The surface this nanobody covers on Sutterella pyrroline-5-carboxylate reductase is mostly helical, with alanines and larger hydrophobic side chains lying beside a few charged ones.

Target sequence: MLTIGFLGGGNMAGALIGGLLAGGPRSDLKVHVTDLHEDKLARLAALGAQTHSGVGEWAASCDLMVFAVKPQGMKTALASLMPFLNPDGAALTIAAGIEAAAYADWLNGYPLMRAMPNTPAMVGMGVSGLWIPAGISETAANAARQVLAAAGKVVEVKTEADIDLVGAIPGSGPAYVFRFMEALEKAGIKRGLPPESAHALALGTVLGAAVLADKSGEAFSKLRENVTSKGGTTAKALEVMNNRDIDGMMDEAVNAALKRTAEMKALFR

Starting nanobody: QVQLVESGGGLVQAGGSLRLSCAASGSFFRIDVMGWYRQAPGKQRELVAAIARSGTTSYADSVKGRFTLSRDNAKNTVYLQMNSLKPEDTAVYYCNVWGVFDYWGQGTQVTVSS

Co-folded model of the target and the binder:
């Protein structure tokens, strides 16, 4: 019997819990959750989670405690939680912008892992980074893997700093993809497509390309070449993208996200 | 894109019964939880009952034993059988569908007279 607690029942916690309990209640797993909002708890209770209006003795039974509150309220929430934590347990934070050193200070060195899920976890198609520092038990590490795998793929990273890279690529990446779809949609509308048609064409193009890439297993450059005839319309369109330095644009976007992450870490010390 | 059609509300005397239904239609990714909330005049909206795709249910304490929630997954329809109705059950009842997104019906009035 594995027992996992969630501090916070927001959208990401709901996606993880929903994935863990997709088949209903389990004899091998107990899930606890607390949140300030009763309507969030009611829906999680229907999924089979044991819900609580606040922190309490239920936290002492948890092999893993998932920190799923917003960074701004994390220190205050953990001050309330700390007296109840299972001394043999560990924590997994999914919050951005707070370093493990800060958690260590607030929680007197309680074992802590960091993860960076992304919003497609809400549809079971997430990509999460997971950092497991030295000294974490195999029981706790496997619990963290199970939680994150419930909503998508898990990429274990070697350093805490690599979590920032996960934040900048798959963390912010859905927004980059939505922005690209928006730009393609606008280009179609400008050329006379009805807005609904432009939307469907842009969305279908990105979804189809992503699924093709995933199923083929081929390098992105090979896939691009396969749909690019010499002297064709695709070749001319790609020439524009290359001349505008799409690589440099993406590098600068990732750097901007990393710089903001560094600023946030300074704010939440 | 998602439409929720609620039915079955009305006026009933205390001790009577009503059956609410809510059918979800349209283009949606998946539905994990369906249920009913209610809002009486001057009060906040509160959970009545919720049911997961697995059939697992959750009920407010005030309705346990009197209300029964069931779900037809093939029709994306949820039913609330309300028995032994009391005047304090008087409220607008809202269908709720939750999964990736959160969808609400327009509400149906239930009035229980003494």
């Amino acid at each position: 019997m594995l027992t996992i607690g969630f501090l916070g029942g927001g959208n990401m916690a709901g996606a993880l819990i929903g994935g863990l309990l997709a088949g209903g209640p389990r004899s091998d797993l107990k899930v606890h959750v607390t949140d300030l909002h009763e309507d969030k708890l009611a829906r999680l209770a229907a999924l089979g989670a044991q819900t609580h209006s606040g922190v309490g003795e239920w936290a002492a039974s948890c092999d893993l405690m998932v920190f799923a509150v917003k960074p701004q309220g994390m220190k205050t929430a953990l001050a309330s939680l700390m007296p109840f934590l299972n001394p043999d347990g560990a924590a997994l934070t999914i919050a951005a912008g707070i370093e493990a050193a800060a958690y260590a200070d607030w929680l007197n060195g309680y074992p802590l892992m960091r993860a960076m899920p992304n919003t497609p976890a809400m549809v079971g198609m997430g990509v999460s980074g997971l950092w497991i520092p030295a000294g974490i038990s195999e029981t706790a590490a496997n619990a963290a893997r199970q939680v994150l795998a419930a909503a998508g793929k898990v990429v274990e990273v070697k350093t805490e700093a690599d979590i920032d890279l996960v934040g900048a690529i798959p963390g912010s990446g859905p927004a980059y993809v939505f922005r690209f779809m928006e730009a393609l949609e606008k280009a179609g509308i400008k050329r006379g497509l009805p807005p609904e048609s432009a939307h469907a064409l842009a969305l279908g193009t990105v979804l189809g390309a992503a699924v093709l890439a995933d199923k083929s297993g081929e390098a992105f450059s090979k896939l691009r070449e396969n749909v690019t005839s010499k002297g064709g319309t695709t070749a001319k369109a790609l020439e524009v993208m290359n001349n505008r330095d799409i690589d440099g644009m993406m590098d600068e976007a990732v750097n901007a996200a990393l710089k903001r992450t560094a600023e946030m870490k300074a704010l939440f010390r | 894109q998602v439409q929720l059609v609620e039915s079955g509300g009305g006026l009933v005397q205390a001790g009577g019964s009503l059956r609410l239904s809510c059918a979800a239609s349209g283009s949606f990714f998946r539905i994990d939880v369906m249920g009913w909330y209610r809002q009486a005049p001057g009060k906040q909206r509160e959970l009545v009952a919720a049911i997961a795709r697995s059939g697992t249910t959750s009920y407010a304490d005030s309705v346990k034993g009197r209300f029964t929630l069931s779900r037809d997954n093939a029709k994306n329809t949820v039913y609330l059988q309300m028995n032994s109705l009391k005047p304090e059950d008087t409220a607008v009842y809202y269908c709720n569908v939750w999964g990736v997104f959160d969808y609400w019906g327009q509400g149906t009035q239930v009035t229980v007279s003494s």

Residues are numbered sequentially along each chain, not by an antibody scheme. All structures and binding changes here are computed, and none has been confirmed by measurement. Each variant is built on, and compared with, the best design so far, called the template.

The first mutation is Thr56 to Val in CDR2, where the threonine rests against target Ala46. The variant is predicted to bind less tightly than the template. It has no reliable modelled pose. Valine is similar in shape but lacks the hydroxyl, so polarity may matter here.

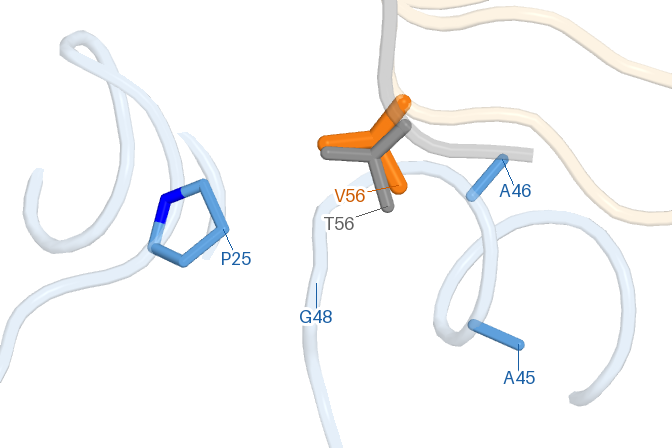
Thr56 to Val near target Ala45 and Ala46, with the old side chain gray, the new one orange and target residues blue. These views use one predicted model apiece and draw its polar contacts as dashes; the text counts only contacts that most of the models share.

Phe101 to Tyr adds a hydroxyl to a CDR3 ring that has no stable contact with the target. Predicted binding is essentially unchanged. The tyrosine finds no partner either, which probably explains the indifference, although binder Ser58 loses touch with target Ala45.

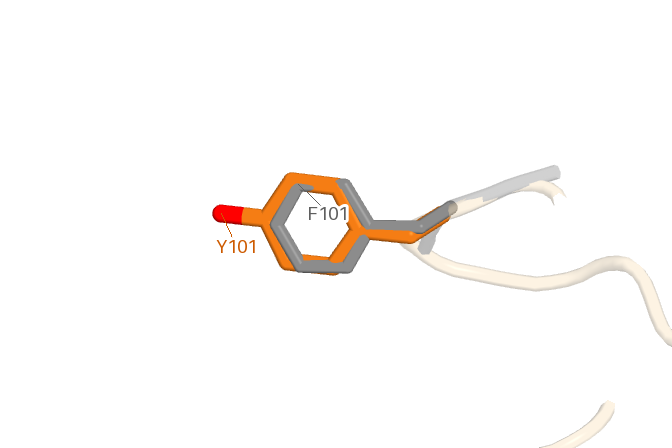
Phe101 to Tyr, with no target residue close enough to draw.

Ala52 to Asp puts a charge in CDR2, where a methyl group meets target Leu47. Set against the template, its computed binding is far inferior. No dependable pose emerges, plausibly because a larger, charged group is hard to accommodate against leucine.

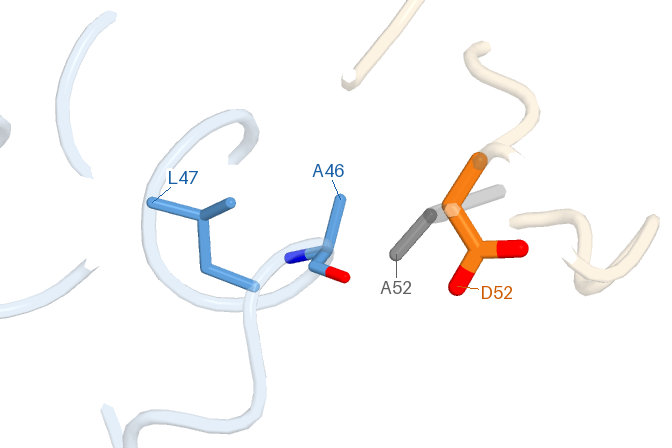
Ala52 to Asp beside target Ala46 and Leu47.

Arg30 to Gly removes a long CDR1 side chain that only grazes target Met122 and Val123. The predicted effect is a large improvement, and this variant becomes the template. Glycine itself makes little contact, but binder Ile31 now lies against target Gly14 and Leu47, and binder Ser58 hydrogen-bonds to the backbone of target Ala42. In CDR3, Trp98 gives up target Leu47 and Val100 gives up target Val123. Less bulk or a freer backbone may let the nanobody settle differently.

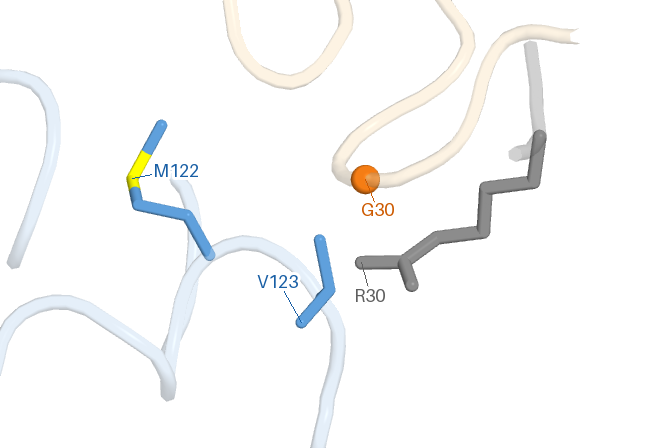
Arg30 to Gly near target Met122 and Val123, with the old binder superimposed on the new pose.

Ser58 to Arg replaces the serine that makes that hydrogen bond and also touches target Ala45 and Ala46. The model forecasts a large loss of affinity. Arginine still reaches both alanines, but the bond is gone, and binder Trp98 loses contact with target Gly14. A short hydrogen-bond donor seems better suited to this close approach.

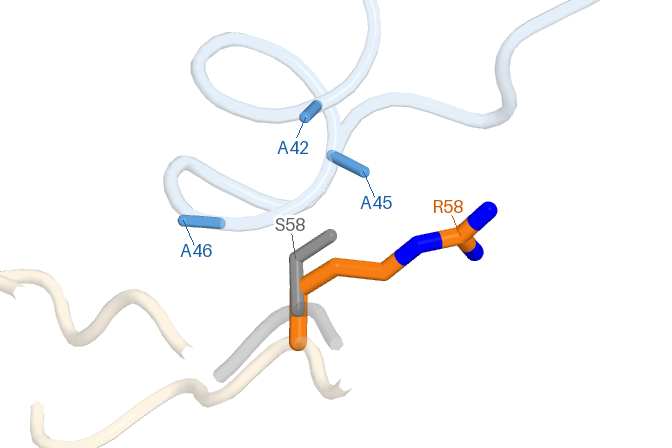
Ser58 to Arg beside target Ala42, Ala45 and Ala46.

Introduce Val33 to Tyr, at a CDR1 position in contact with target Leu47, and what you get is a steep decline in predicted binding. The complex cannot be modelled with confidence. The ring is probably too large for the space valine fills.

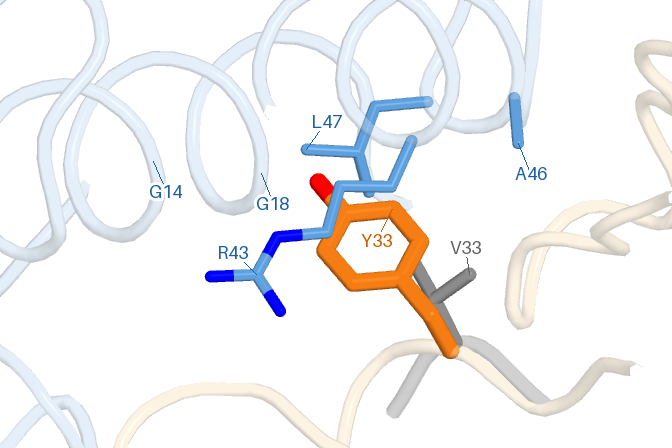
Val33 to Tyr, overlaid on the earlier design's pose, near target Arg43, Ala46 and Leu47.

Ile51 to Phe enlarges a CDR2 residue that just brushes target Ala46. The resulting complex is predicted to be weaker than the template's. Phenylalanine is equally peripheral, so the contacts do not explain the loss.

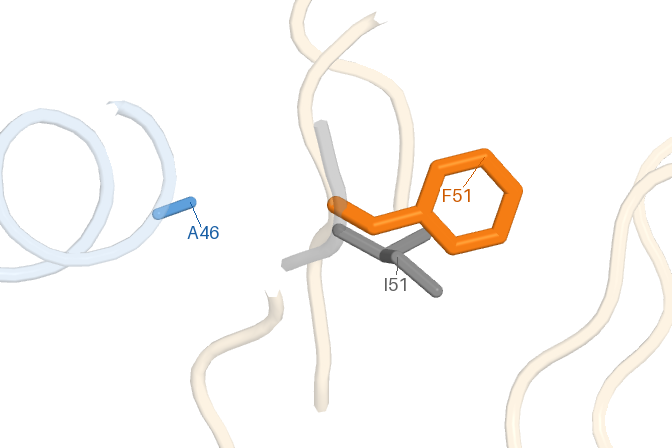
Ile51 to Phe near target Ala46.

Asp102 to Ala removes the CDR3 carboxylate that forms a salt bridge with target Arg43. Predicted binding is sharply reduced. Alanine makes no lasting contact, and although binder Val33 now touches Arg43, binder Ile31 leaves target Gly14. The charge pair is likely an important anchor.

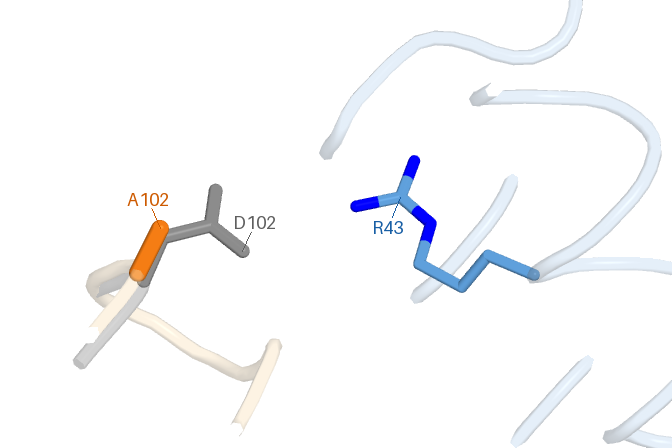
Asp102 to Ala opposite target Arg43.

Ile31 to His puts a polar ring where isoleucine fits against target Gly14 and Leu47. Its computed binding is inferior to the template's. Histidine instead lies on target Gly18 and Gly19, hydrogen-bonding to the Gly18 backbone, while binder Trp98 loses target Leu44. The new bond apparently does not repay the lost hydrophobic packing.

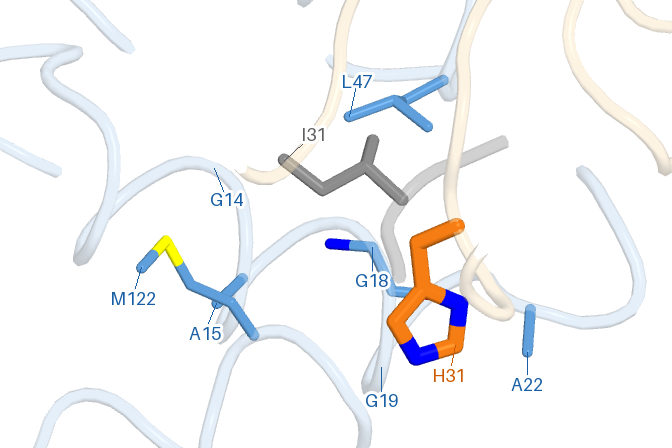
Ile31 to His among target Gly14, Gly18, Gly19 and Leu47.

Ile51 to Tyr tests a more polar ring at the position skirting target Ala46. The effect on predicted binding is a reduction. Contact stays marginal, as with phenylalanine. Both rings may disturb the nanobody's own packing, though the interface offers no evidence for this.

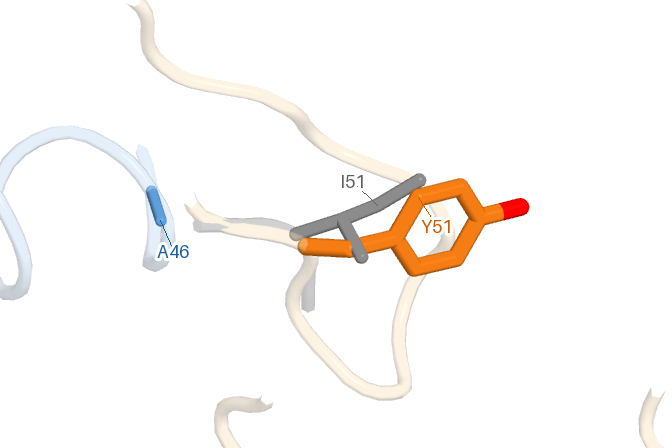
Ile51 to Tyr near target Ala46.

Gly30 to Trp places the largest side chain where glycine hardly reaches target Met122 and Val123. A loss of affinity is predicted. Tryptophan spreads over both, along with target Gly19, Gly124 and Ala151, and binder Val33 and Tyr37 gain contacts. Binder Ile31, however, shifts from target Gly14 and Leu47 to Gly18. As with arginine, bulk here seems to keep Ile31 from its preferred seat, so more contact need not mean a better design.

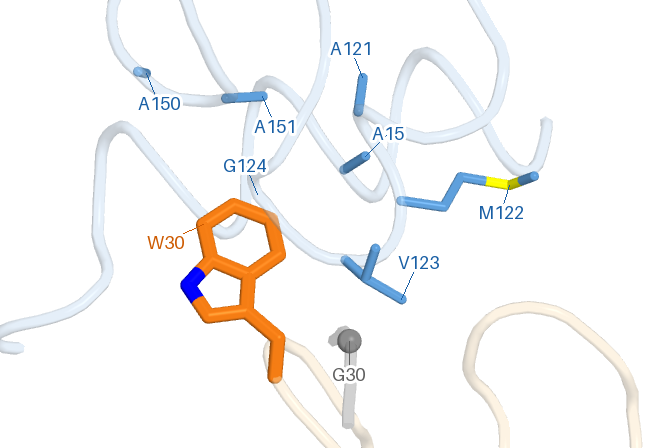
Gly30 to Trp beside target Met122, Val123 and Ala151.

Introduce Thr56 to Ala, shortening the side chain that rests on target Ala46, and modelled binding declines. Alanine scarcely reaches Ala46, though binder Ala50 picks up target Arg43. Both replacements for threonine lack its hydroxyl, which hints at a role for that group, although no hydrogen bond to the target is seen.

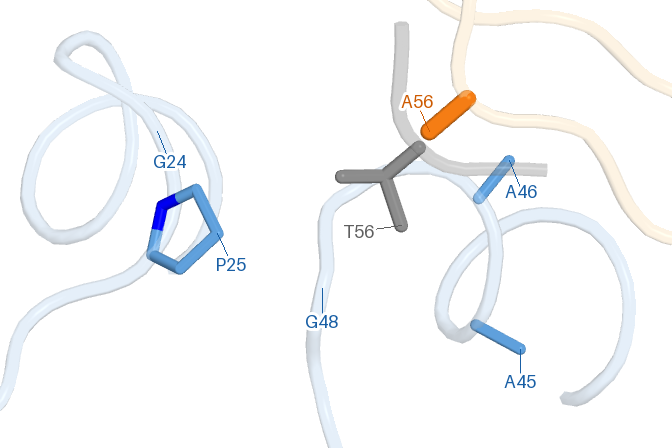
Thr56 to Ala near target Ala45 and Ala46.

Ala52 to Gly deletes the methyl group that meets target Leu47. This variant is predicted to bind more tightly, and it becomes the template, retaining Gly30. Glycine only skims target Ala46, and binder Ser58 lets go of target Ala45 and Ala46. In exchange, binder Ile31 gains target Met122, Val33 gains target Arg43, and framework Tyr37 gains target Asp39. The extra room probably lets these residues move closer.

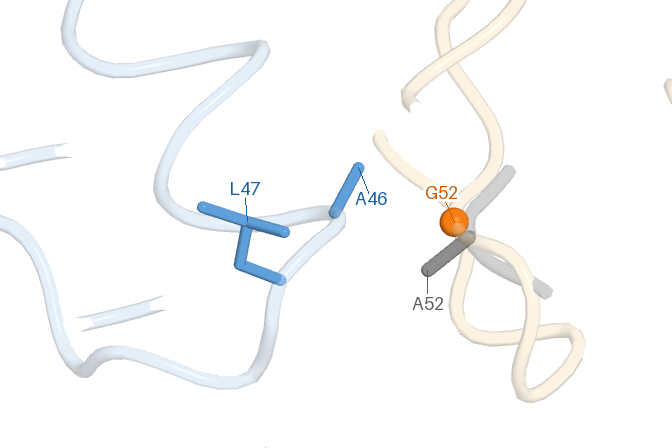
Ala52 to Gly beside target Ala46 and Leu47.

Gly52 to Tyr adds a ring at that same light contact with target Ala46. Predicted binding is greatly reduced. As with aspartate, there is no trustworthy pose, and all the variants here fit a site with very little room.

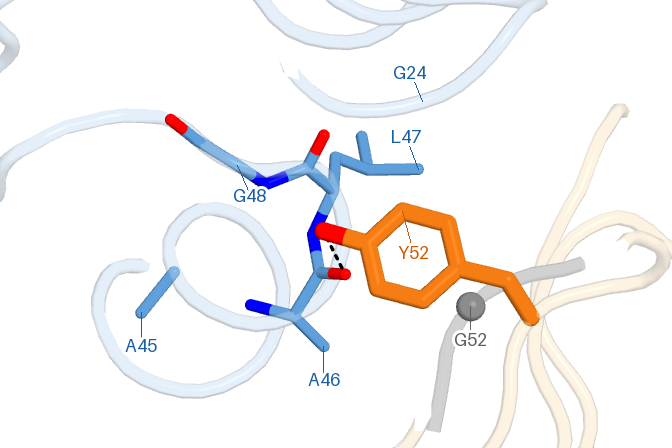
Gly52 to Tyr near target Ala45, Ala46 and Leu47.

Gly99 to Ser adds a small side chain in CDR3, at the fringe of target Met122. Its computed binding is about the same as the template's. Serine stays at the fringe, which may be why it matters little. Binder Trp98 regains target Leu47, but the mutation is not carried forward.

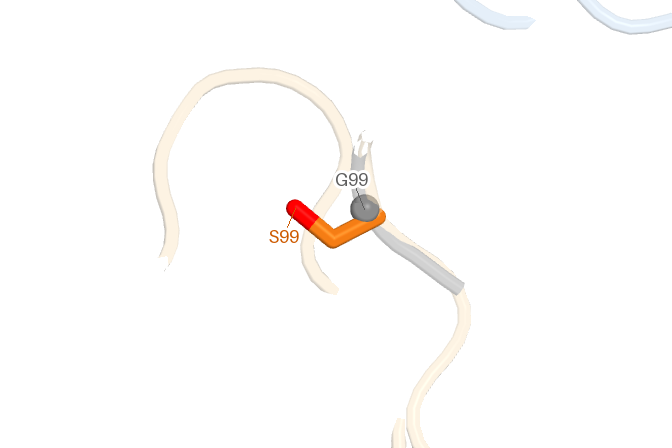
Gly99 to Ser, with no target residue close enough to draw.

The best design carries Arg30 to Gly and Ala52 to Gly. It has a confidently modelled interface and is predicted to bind far better than the starting nanobody.

Final nanobody: QVQLVESGGGLVQAGGSLRLSCAASGSFFGIDVMGWYRQAPGKQRELVAAIGRSGTTSYADSVKGRFTLSRDNAKNTVYLQMNSLKPEDTAVYYCNVWGVFDYWGQGTQVTVSS

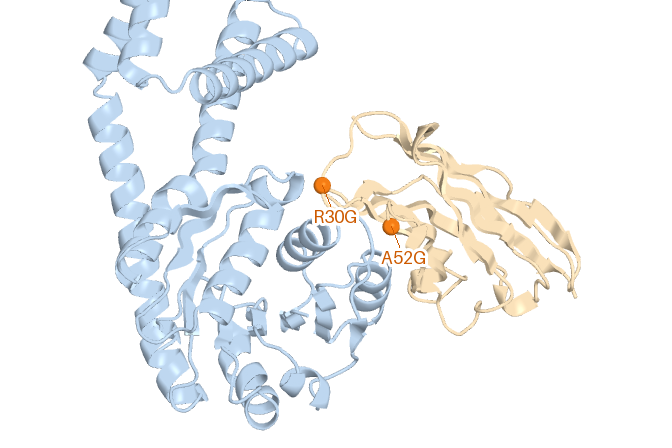
The final complex, with the target pale blue, the binder pale orange and the mutated positions shown as orange spheres.

For this target, the predictions favor a close fit against the helix bearing Ala42, Arg43, Ala46 and Leu47. On the binder, that means an acid at position 102 to pair with target Arg43, and aliphatic Ile31 and Val33 against target Leu47. It also means small hydroxyl residues, with Ser58 bonding to the target Ala42 backbone and Thr56 resting on target Ala46. Binder Trp98, which hydrogen-bonds to target Asn11 and covers target Gly14, Arg43 and Leu44, looks central but is never varied. The same caution applies to binder Phe29 on target Val123, and to framework Tyr37 and Leu47 on target Asp39.

The predictions also favor glycine at binder positions 30 and 52, apparently to let other residues settle, while positions 99 and 101 tolerate the modest changes tried. They argue against aromatic rings at 30, 31, 33, 51 and 52, an acid at 52, arginine at 30 or 58, and giving up the salt bridge.